# Mutating a Minibinder Against CheW

The target is the chemotaxis protein CheW from Alicyclobacillus, possibly a single domain of it, with the sequence MAEQQIVVFSLAGEKYGVPVAQVESIERVMEITRVPRTLPFIKGVVNLRGQVVPVIDLRERFQFEAAEYTEDTRMVVVRVDDMVVGVVVDSVHDVRTIDSDAVEEPPSMVGGMHAAYLNGVYRSGEDLLVLVNLPKVLSEAEAKQLQEAELAVHGE

The binder is a 66-residue minibinder that starts as HNNFYLSDEELEILLLGVVRAFNKRGKSFEEFEQLLRDVETGKVSLEEVYQEYKDDYEEVKRRYFQ

Predicted complex (target, then binder):
């Protein structure tokens, strides 16, 4: 299929996208119940209409500078198979239709995010949309492996 | 008591496994909060949680952590 719809959001001044098919809802940030002894990027859980939804802080996950929530802050609720997670983003802009055949392979780093977390990049006028593979952001093992590879090529 | 220990990553997998099980079985958020409190206060051990949710733990580990 050549056309794909994506939800476009901002994180740390850059525009990102995830497939609409993965997005269950977009919510205002709600009260997060902390879960002790979790990884730093797991903020806790929320009650989304009776459903337990773990909350991921993408800034923490990608080691961006921390930022306080604003009235623009949103939680994008993502479903992959039977896993549902909420990802906190700086803002959500719109839904865009893109040409899947025009998606380019990401460089090794885009917006401070390692290419292993990406499905690609898409040029839309002057915007560069970074397409995120949200299922891959759950695993600390992948993040640790990428971090170790970066240390091995220190000075690049 | 047995030497039951989970690393931080194993705790993440367990959390996601329990969440998966709760949502699949239709358990309420209030029950999840109570489970968290019971674990925190020692009323339920981490080993008991692991044994109850082991199948979901292994499925999450298989799908997302390997």
């Amino acid at each position: 299929m050549a056309e794909q719809q994506i939800v476009v959001f901002s994180l740390a001044g850059e525009k990102y996208g995830v497939p609409v098919a993965q997005v269950e809802s977009i919510e205002r940030v709600m009260e997060i119940t902390r879960v002790p002894r979790t990884l730093p990027f797991i903020k806790g859980v929320v009650n989304l209409r009776g459903q337990v939804v773990p909350v991921i802080d993408l800034r923490e996950r990608f080691q961006f500078e921390a930022a306080e929530y604003t009235e623009d802050t949103r939680m994008v609720v993502v479903r992959v198979d039977d896993m549902v997670v909420g990802v906190v983003v700086d803002s959500v802009h719109d839904v865009r239709t893109i040409d899947s055949d025009a998606v380019e392979e990401p460089p090794s780093m885009v917006g401070g995010m390692h290419a292993a977390y990406l499905n690609g990049v898409y040029r839309s006028g002057e915007d560069l949309l970074v397409l995120v593979n949200l299922p891959k952001v759950l695993s600390e093992a992948e993040a640790k492996q990428l971090q170790e590879a970066e240390l091995a090529v220190h000075g690049e | 008591h047995n030497n039951f220990y989970l690393s931080d990553e194993e705790l993440e997998i367990l959390l996601l496994g329990v969440v998966r099980a709760f949502n699949k079985r239709g358990k309420s958020f209030e029950e999840f909060e109570q489970l968290l409190r019971d674990v925190e206060t020692g009323k339920v051990s981490l080993e008991e949680v692991y044994q109850e949710y082991k199948d979901d733990y292994e499925e999450v580990k298989r799908r997302y952590f390997q």

Every structure, contact and change in binding described here is the output of a computational model; none has been measured in a laboratory.

## 1. L15W + F29Q

This double mutant alters two binder helices. In the template, Leu15 on helix 1 rests against the target's Val35, while Phe29 on helix 2 covers a wider patch of the target: Val45, Val46, Asn47 and Val52. The mutations put a bulky tryptophan at 15 and a polar glutamine at 29.

The pair is strongly disfavored by the calculation, and the template stays unchanged. The model finds no reliable placement for either new side chain, so there are no new contacts to interpret. Glutamine is probably a poor substitute for an aromatic ring against valines, but this mutant cannot say how much of the loss belongs to each mutation.

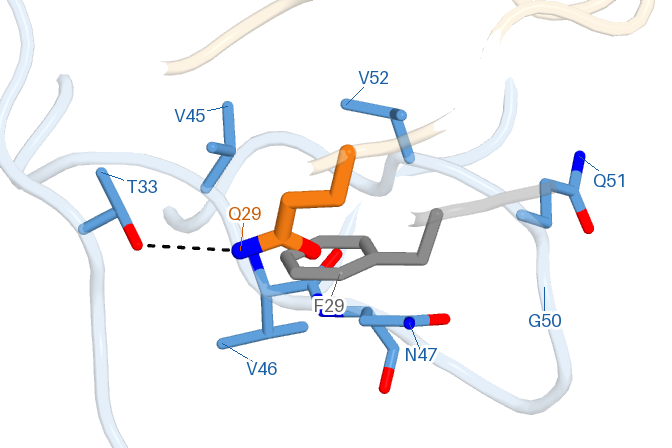
F29Q in close-up, with the old side chain in gray, the new one in orange and target residues, including Val45, Val46, Asn47 and Val52, in blue. Dashes in these pictures mark polar contacts in a single prediction; the description keeps to bonds found in a majority of the models.

## 2. L36V

Leu36 sits on helix 2 of the binder, where it touches the target's Val35. The mutation keeps the side chain hydrophobic but makes it smaller.

Predicted binding is essentially unchanged, and the template keeps Leu36. Val36 now leans on the target's Pro36 instead of Val35. One small hydrophobic contact replaces another, which probably explains why so little changes.

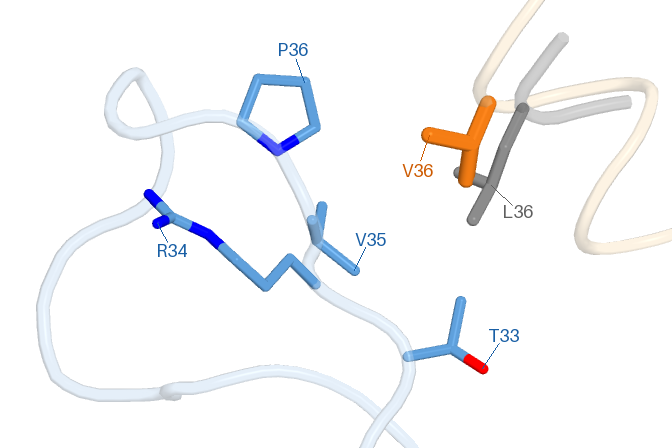
L36V in close-up, with the target's Thr33, Arg34, Val35 and Pro36.

## 3. L36M

The same position is tried again, this time with methionine, a longer and more flexible hydrophobic side chain. The residue it replaces is still Leu36, in contact with the target's Val35.

The calculation again sees no real difference, so the template stands. Met36 reaches both Val35 and Pro36 of the target, yet the additional contact brings no predicted gain. Taken with L36V, this suggests that the spot accepts hydrophobic side chains of several shapes.

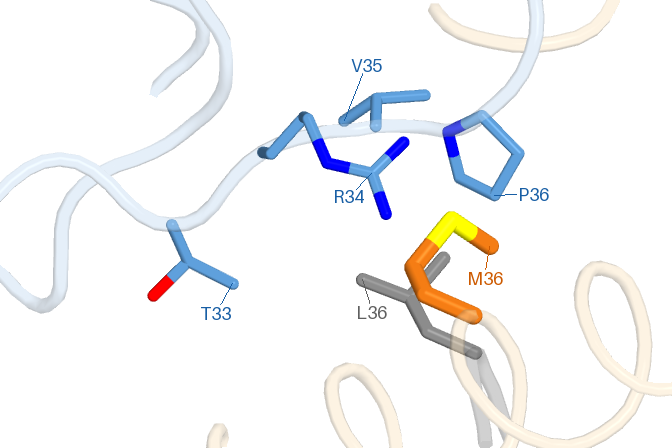
L36M in close-up, with the target's Thr33, Arg34, Val35 and Pro36.

## 4. F65Y

Phe65 lies in the loop near the binder's C-terminal end, its ring against the target's Leu138 and Ser139. Tyrosine keeps the ring and adds a hydroxyl group.

The mutant underperforms the template in silico, and Phe65 is retained. Tyr65 loses both of its former partners and only grazes the target's Ala141. Elsewhere, binder Glu9 gains a salt bridge with the target's Lys144, and the backbone of binder Tyr64 hydrogen-bonds to Ser139, while binder Val60 lets go of the target's Met83. The added polar group may sit poorly beside Leu138; the new polar contacts, in any case, do not make up for the loss.

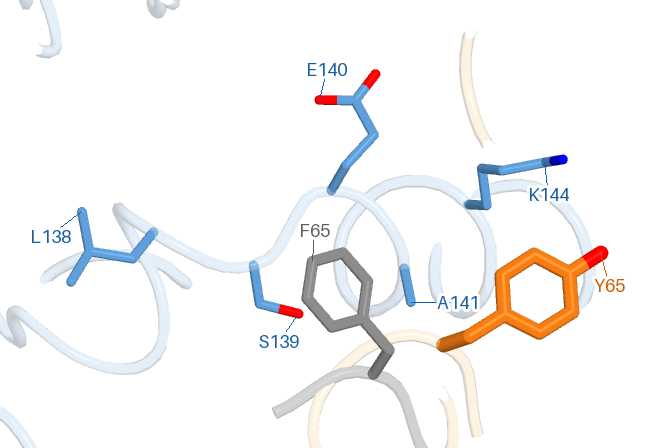
F65Y in close-up, with the target's Leu138, Ser139, Glu140, Ala141 and Lys144.

## 5. Y64T

Tyr64, near the end of helix 3, does two jobs in the template. Its side chain hydrogen-bonds to the backbone of the target's Val80, and it also packs against Met83 and Leu138. Threonine is much smaller and has no ring.

Predicted binding is weaker, so the template keeps Tyr64. The binder shifts in its modelled position, and Thr64 is left with a hydrogen bond from its own backbone to the target's Ser139. Binder Val60 loses Met83, and Phe65 loses both Leu138 and Ser139. A likely reason is that threonine is too small to replace the tyrosine's broad contact.

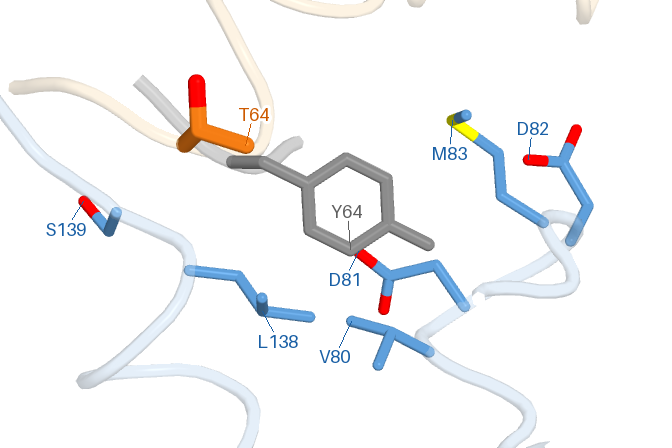
Y64T in close-up, with the target's Val80, Asp81, Asp82, Met83, Leu138 and Ser139.

## 6. V19I

Val19 is on helix 1, against the target's Val52 and Pro54. Isoleucine has the same branched shape with one more carbon.

This mutant outperforms the template in silico, and V19I is carried forward. Ile19 touches the same two target residues as before. Binder Tyr64 now packs on the target's Asp81 and hydrogen-bonds to the backbone of Asp82, although Val60 loses its contact with Met83. The larger side chain probably covers the hydrophobic surface a little more fully, but the list of contacts at position 19 does not itself show this.

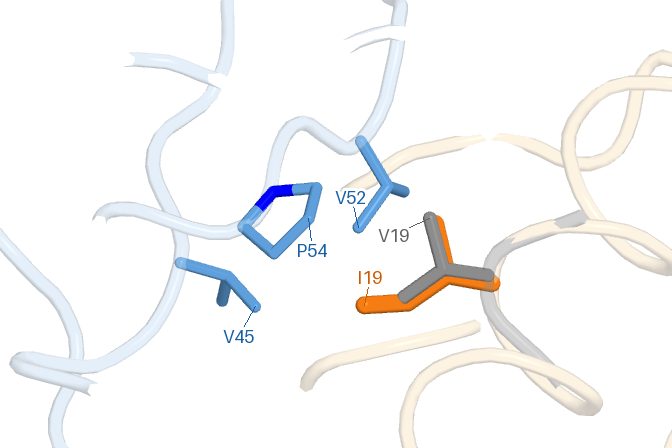
V19I in close-up, with the target's Val45, Val52 and Pro54.

## 7. F29A

With Ile19 now in the template, Phe29 is tested alone. It still covers the target's Val45, Val46, Asn47 and Val52. Alanine removes the ring and leaves only a methyl group.

The mutation is expected to reduce affinity severely, and Phe29 stays. The model cannot place Ala29 with any certainty, so no replacement contacts can be read. The simplest inference is that losing so much hydrophobic surface is costly. This result shows that position 29 matters by itself, which the earlier double mutant could not.

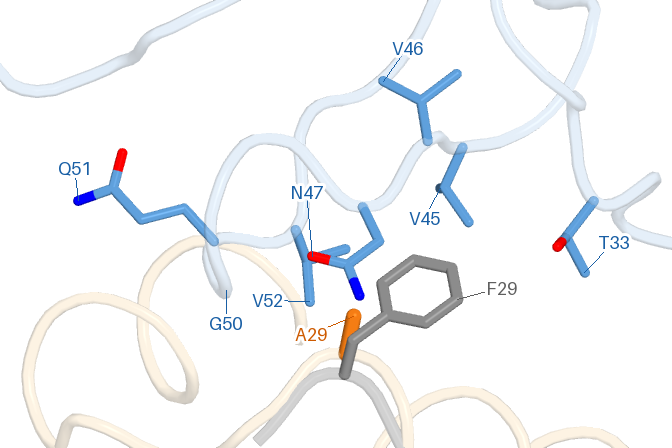
F29A in close-up, with target residues including Val45, Val46, Asn47 and Val52.

## 8. L15A

Leu15 on helix 1 now touches two target residues, Val35 and Ile42. This mutation trims it to alanine.

The change is disfavored by the calculation, and the template keeps Leu15. Ala15 scarcely reaches Val35 and no longer meets Ile42. Binder Arg20 packs on the target's Asp82 and Val60 regains Met83, but these gains do not rescue the mutant. Alanine is probably too short to fill the space that leucine occupies between the two proteins.

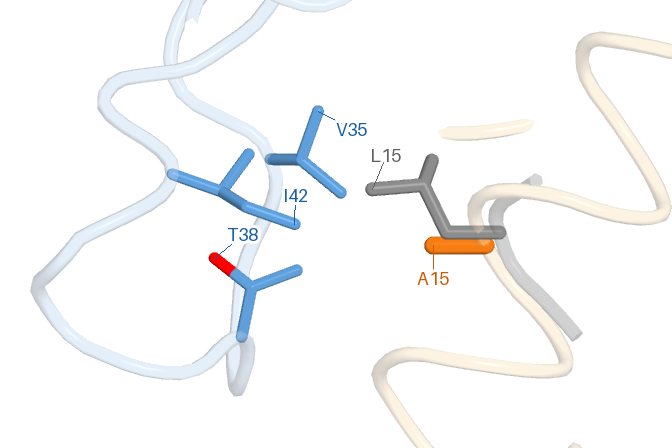
L15A in close-up, with the target's Val35, Thr38 and Ile42.

## 9. Y5W + R20P

Tyr5 lies in the loop before helix 1 and has no lasting contact with the target. Arg20, within helix 1, forms a salt bridge with the target's Asp82. The mutant swaps one aromatic residue for another at 5 and places a proline at 20.

Predicted binding is far weaker, and neither mutation is kept. The model gives no trustworthy position for either new residue. Proline fits badly inside a helix and cannot carry arginine's positive charge, so R20P is the likelier culprit, but the two mutations were not separated.

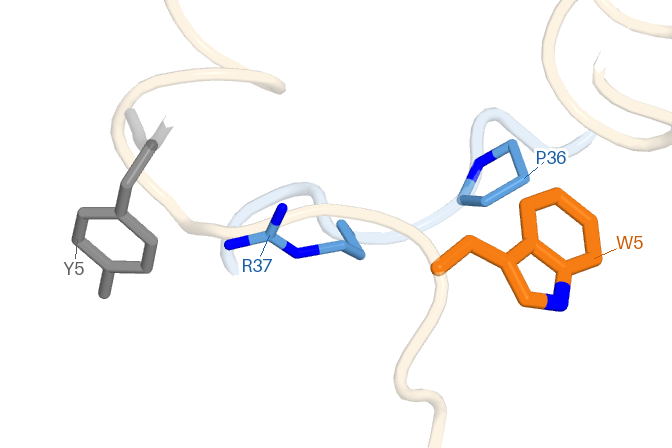
Y5W in close-up, laid onto the earlier design's pose, with the target's Pro36 and Arg37.

## 10. E12D

Glu12 on helix 1 lies along the target's Phe41 and Ile42, a hydrophobic setting for a charged residue. Aspartate keeps the negative charge on a shorter side chain.

The mutant underperforms the template, which keeps Glu12. Asp12 touches Leu39 and Ile42 but no longer Phe41. Farther away, binder Tyr64 gains a hydrogen bond to the target's Asp81 while losing those to Asp82 and to the backbones of Asp82 and Met83. The shorter side chain offers less carbon to the hydrophobic surface and keeps the charge, which may be why it does worse.

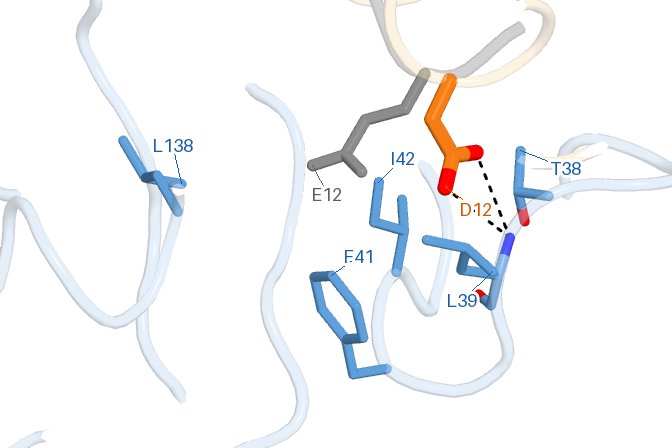
E12D in close-up, with the target's Thr38, Leu39, Phe41, Ile42 and Leu138.

## 11. E12L

The same Glu12, beside the target's Phe41 and Ile42, is now replaced by leucine, which is similar in reach but uncharged and fully hydrophobic.

This mutant is favored by the calculation, and E12L joins V19I in the template. Leu12 touches Leu39, Phe41, Ile42 and Leu138 of the target. In exchange, binder Leu16 loses Met83 and Tyr64 loses Leu138. A hydrophobic side chain most likely suits this greasy surface better than a charged one.

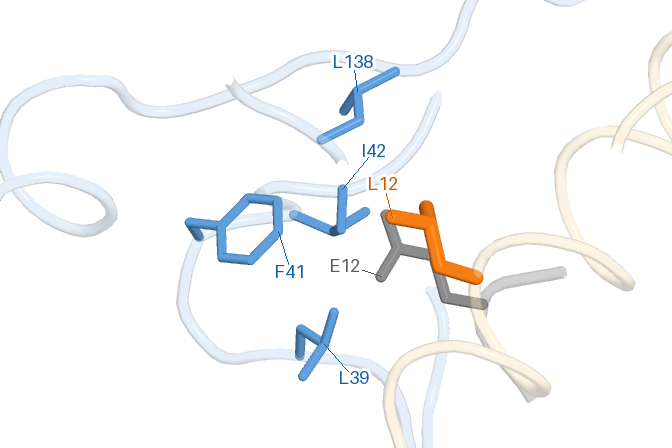
E12L in close-up, with the target's Leu39, Phe41, Ile42 and Leu138.

## 12. N2H + E9R

Asn2, in the loop at the binder's start, makes no lasting contact with the target. Glu9, early in helix 1, hydrogen-bonds to the target's Ser139. The mutant puts histidine at 2 and reverses the charge at 9 with arginine.

The pair is expected to enhance affinity, and both mutations enter the template. His2 still has no settled partner, while the Arg9 side chain hydrogen-bonds to the backbone of Ser139. One hydrogen bond has simply taken the place of another, so the contacts do not explain the gain, nor can it be assigned to either mutation.

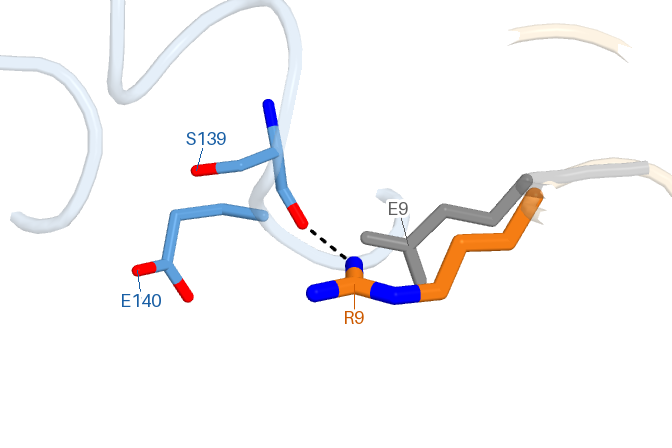
E9R in close-up, with the target's Ser139 and Glu140.

## 13. R63Q + F65H

Arg63 on helix 3 forms a salt bridge with the target's Asp82, and Phe65 in the following loop packs on Leu138 and Ser139. Glutamine removes the charge at 63; histidine brings a smaller, more polar ring to 65.

Predicted binding falls sharply, and the template keeps both original residues. Gln63 still hydrogen-bonds to Asp82, but His65 has no stable contact. Binder Tyr64 gains Leu138 yet loses its contact with Asp81 and its hydrogen bonds to the backbones of Val80 and Asp82; Leu16 regains Met83. Losing the charge pair and the hydrophobic ring could each contribute, and this mutant does not divide the blame.

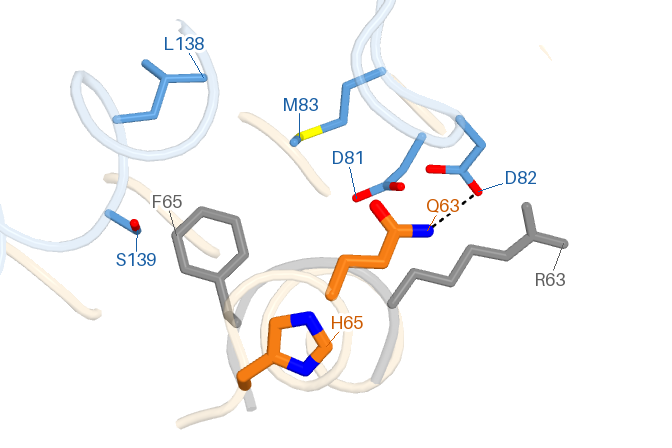
R63Q and F65H in close-up, with the target's Asp81, Asp82, Met83, Leu138 and Ser139.

## 14. F29Y

Phe29 still lies over the target's Val45, Val46, Asn47 and Val52. Tyrosine preserves the ring and adds a hydroxyl group.

The calculation rates the mutant level with the template, so Phe29 remains. Tyr29 keeps all four contacts and adds hydrogen bonds to Thr33 and to the backbone of Val45. Those bonds bring no predicted advantage, perhaps because the hydroxyl must give up water to form them.

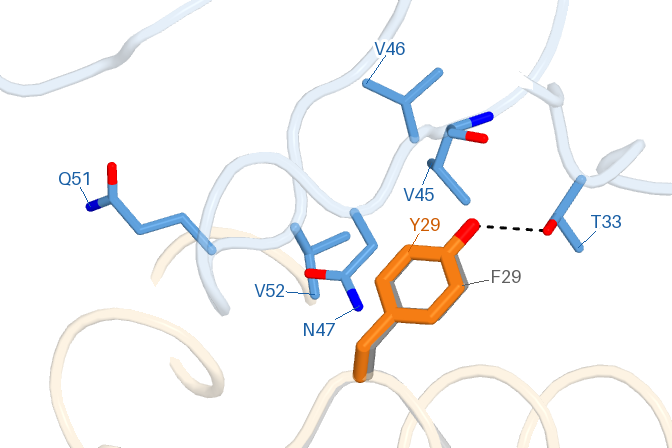
F29Y in close-up, with the target's Thr33, Val45, Val46, Asn47, Gln51 and Val52.

## 15. F32V

Phe32, one turn along helix 2 from Phe29, packs on the target's Val45 and Val52. Valine is hydrophobic but much smaller.

The mutation is heavily disfavored in silico, and the template is unchanged. Val32 keeps Val52 but loses Val45. Binder Phe29 picks up Thr33, while Asn23 drops Gln51. The smaller side chain probably leaves part of the surface unfilled.

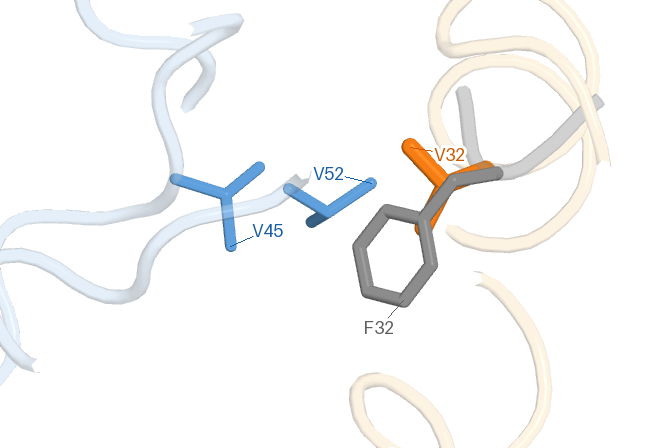
F32V in close-up, with the target's Val45 and Val52.

## 16. F32Y

Here Phe32, against the same two valines, becomes tyrosine, which keeps the ring and gains a hydroxyl group.

Predicted binding is weaker than the template's, and Phe32 stays. Tyr32 still touches both Val45 and Val52. Binder Leu16 gains Met83, but Glu33 loses its hydrogen bond to the target's Thr33, and Glu40 loses Pro36. A polar group may be unwelcome in this hydrophobic spot.

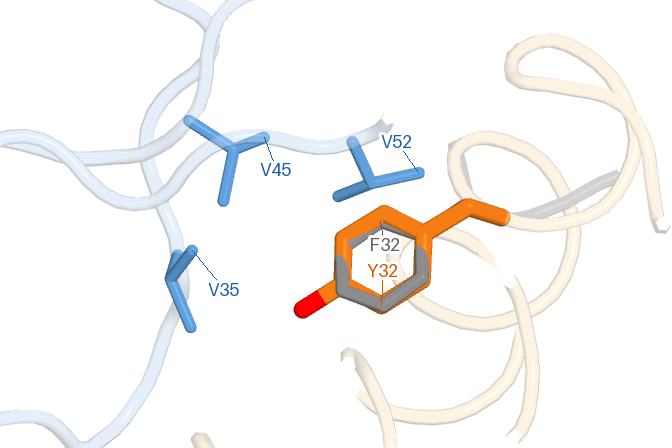
F32Y in close-up, with the target's Val35, Val45 and Val52.

## 17. F32L

The last mutation at Phe32 is leucine: no ring, but more bulk than valine.

The mutant performs on a par with the template, which therefore keeps Phe32. Leu32 touches Val52 but not Val45, and Phe29 and Asn23 change partners just as they do with valine. The contacts alone thus cannot explain why leucine is tolerated and valine is not; leucine's greater size is a plausible reason.

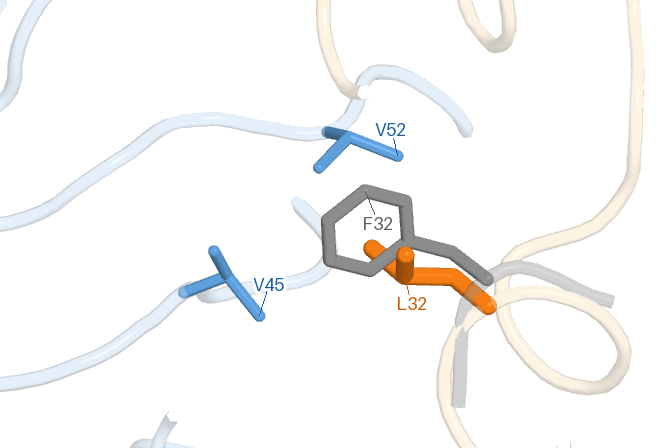
F32L in close-up, with the target's Val45 and Val52.

## The final design

The best design carries N2H, E9R, E12L and V19I, and its predicted binding is far stronger than that of the starting binder. Its sequence is HHNFYLSDRELLILLLGVIRAFNKRGKSFEEFEQLLRDVETGKVSLEEVYQEYKDDYEEVKRRYFQ

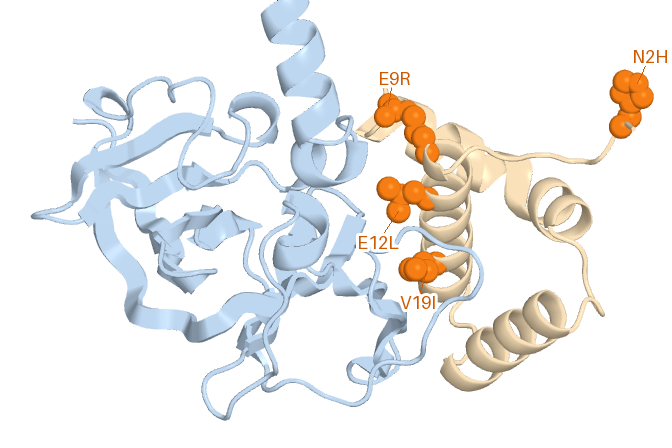
The whole final complex, with the target in pale blue, the binder in pale orange and the side chains that differ from the start shown as orange spheres.

## What this target wants from a binder

The predictions favor a binder that lays hydrophobic side chains along the target's exposed valines, Leu39, Ile42 and Pro54. On helix 1, position 12 prefers leucine to either acid, position 19 prefers isoleucine to valine, and position 15 needs more bulk than alanine.

On helix 2, position 29 calls for a large aromatic ring: phenylalanine and tyrosine do equally well, while alanine fails badly. Position 32 wants bulk without polarity, so phenylalanine or leucine serves, but valine and tyrosine do not. Position 36 is forgiving among leucine, valine and methionine.

At the other edge, the target's Asp82 faces binder Arg20 and Arg63. Keeping both positive charges is sensible, though each was changed only alongside another residue, so their separate worth is unproven. Tyrosine at 64 is favored over threonine, combining packing with hydrogen bonds. Phenylalanine at 65 is favored over tyrosine; histidine there also appears in a poor mutant, but not alone. The gain from His2 and Arg9 likewise belongs to the pair.

What to avoid, then, is shrinking the central hydrophobic side chains, or placing charge or polarity against the hydrophobic surface without checking the position: the same added hydroxyl is harmless at 29 and unfavorable at 32 and 65. A proline within helix 1 is also a poor risk. Finally, extra contacts are not a reliable guide by themselves, since several mutants gain them with no predicted improvement.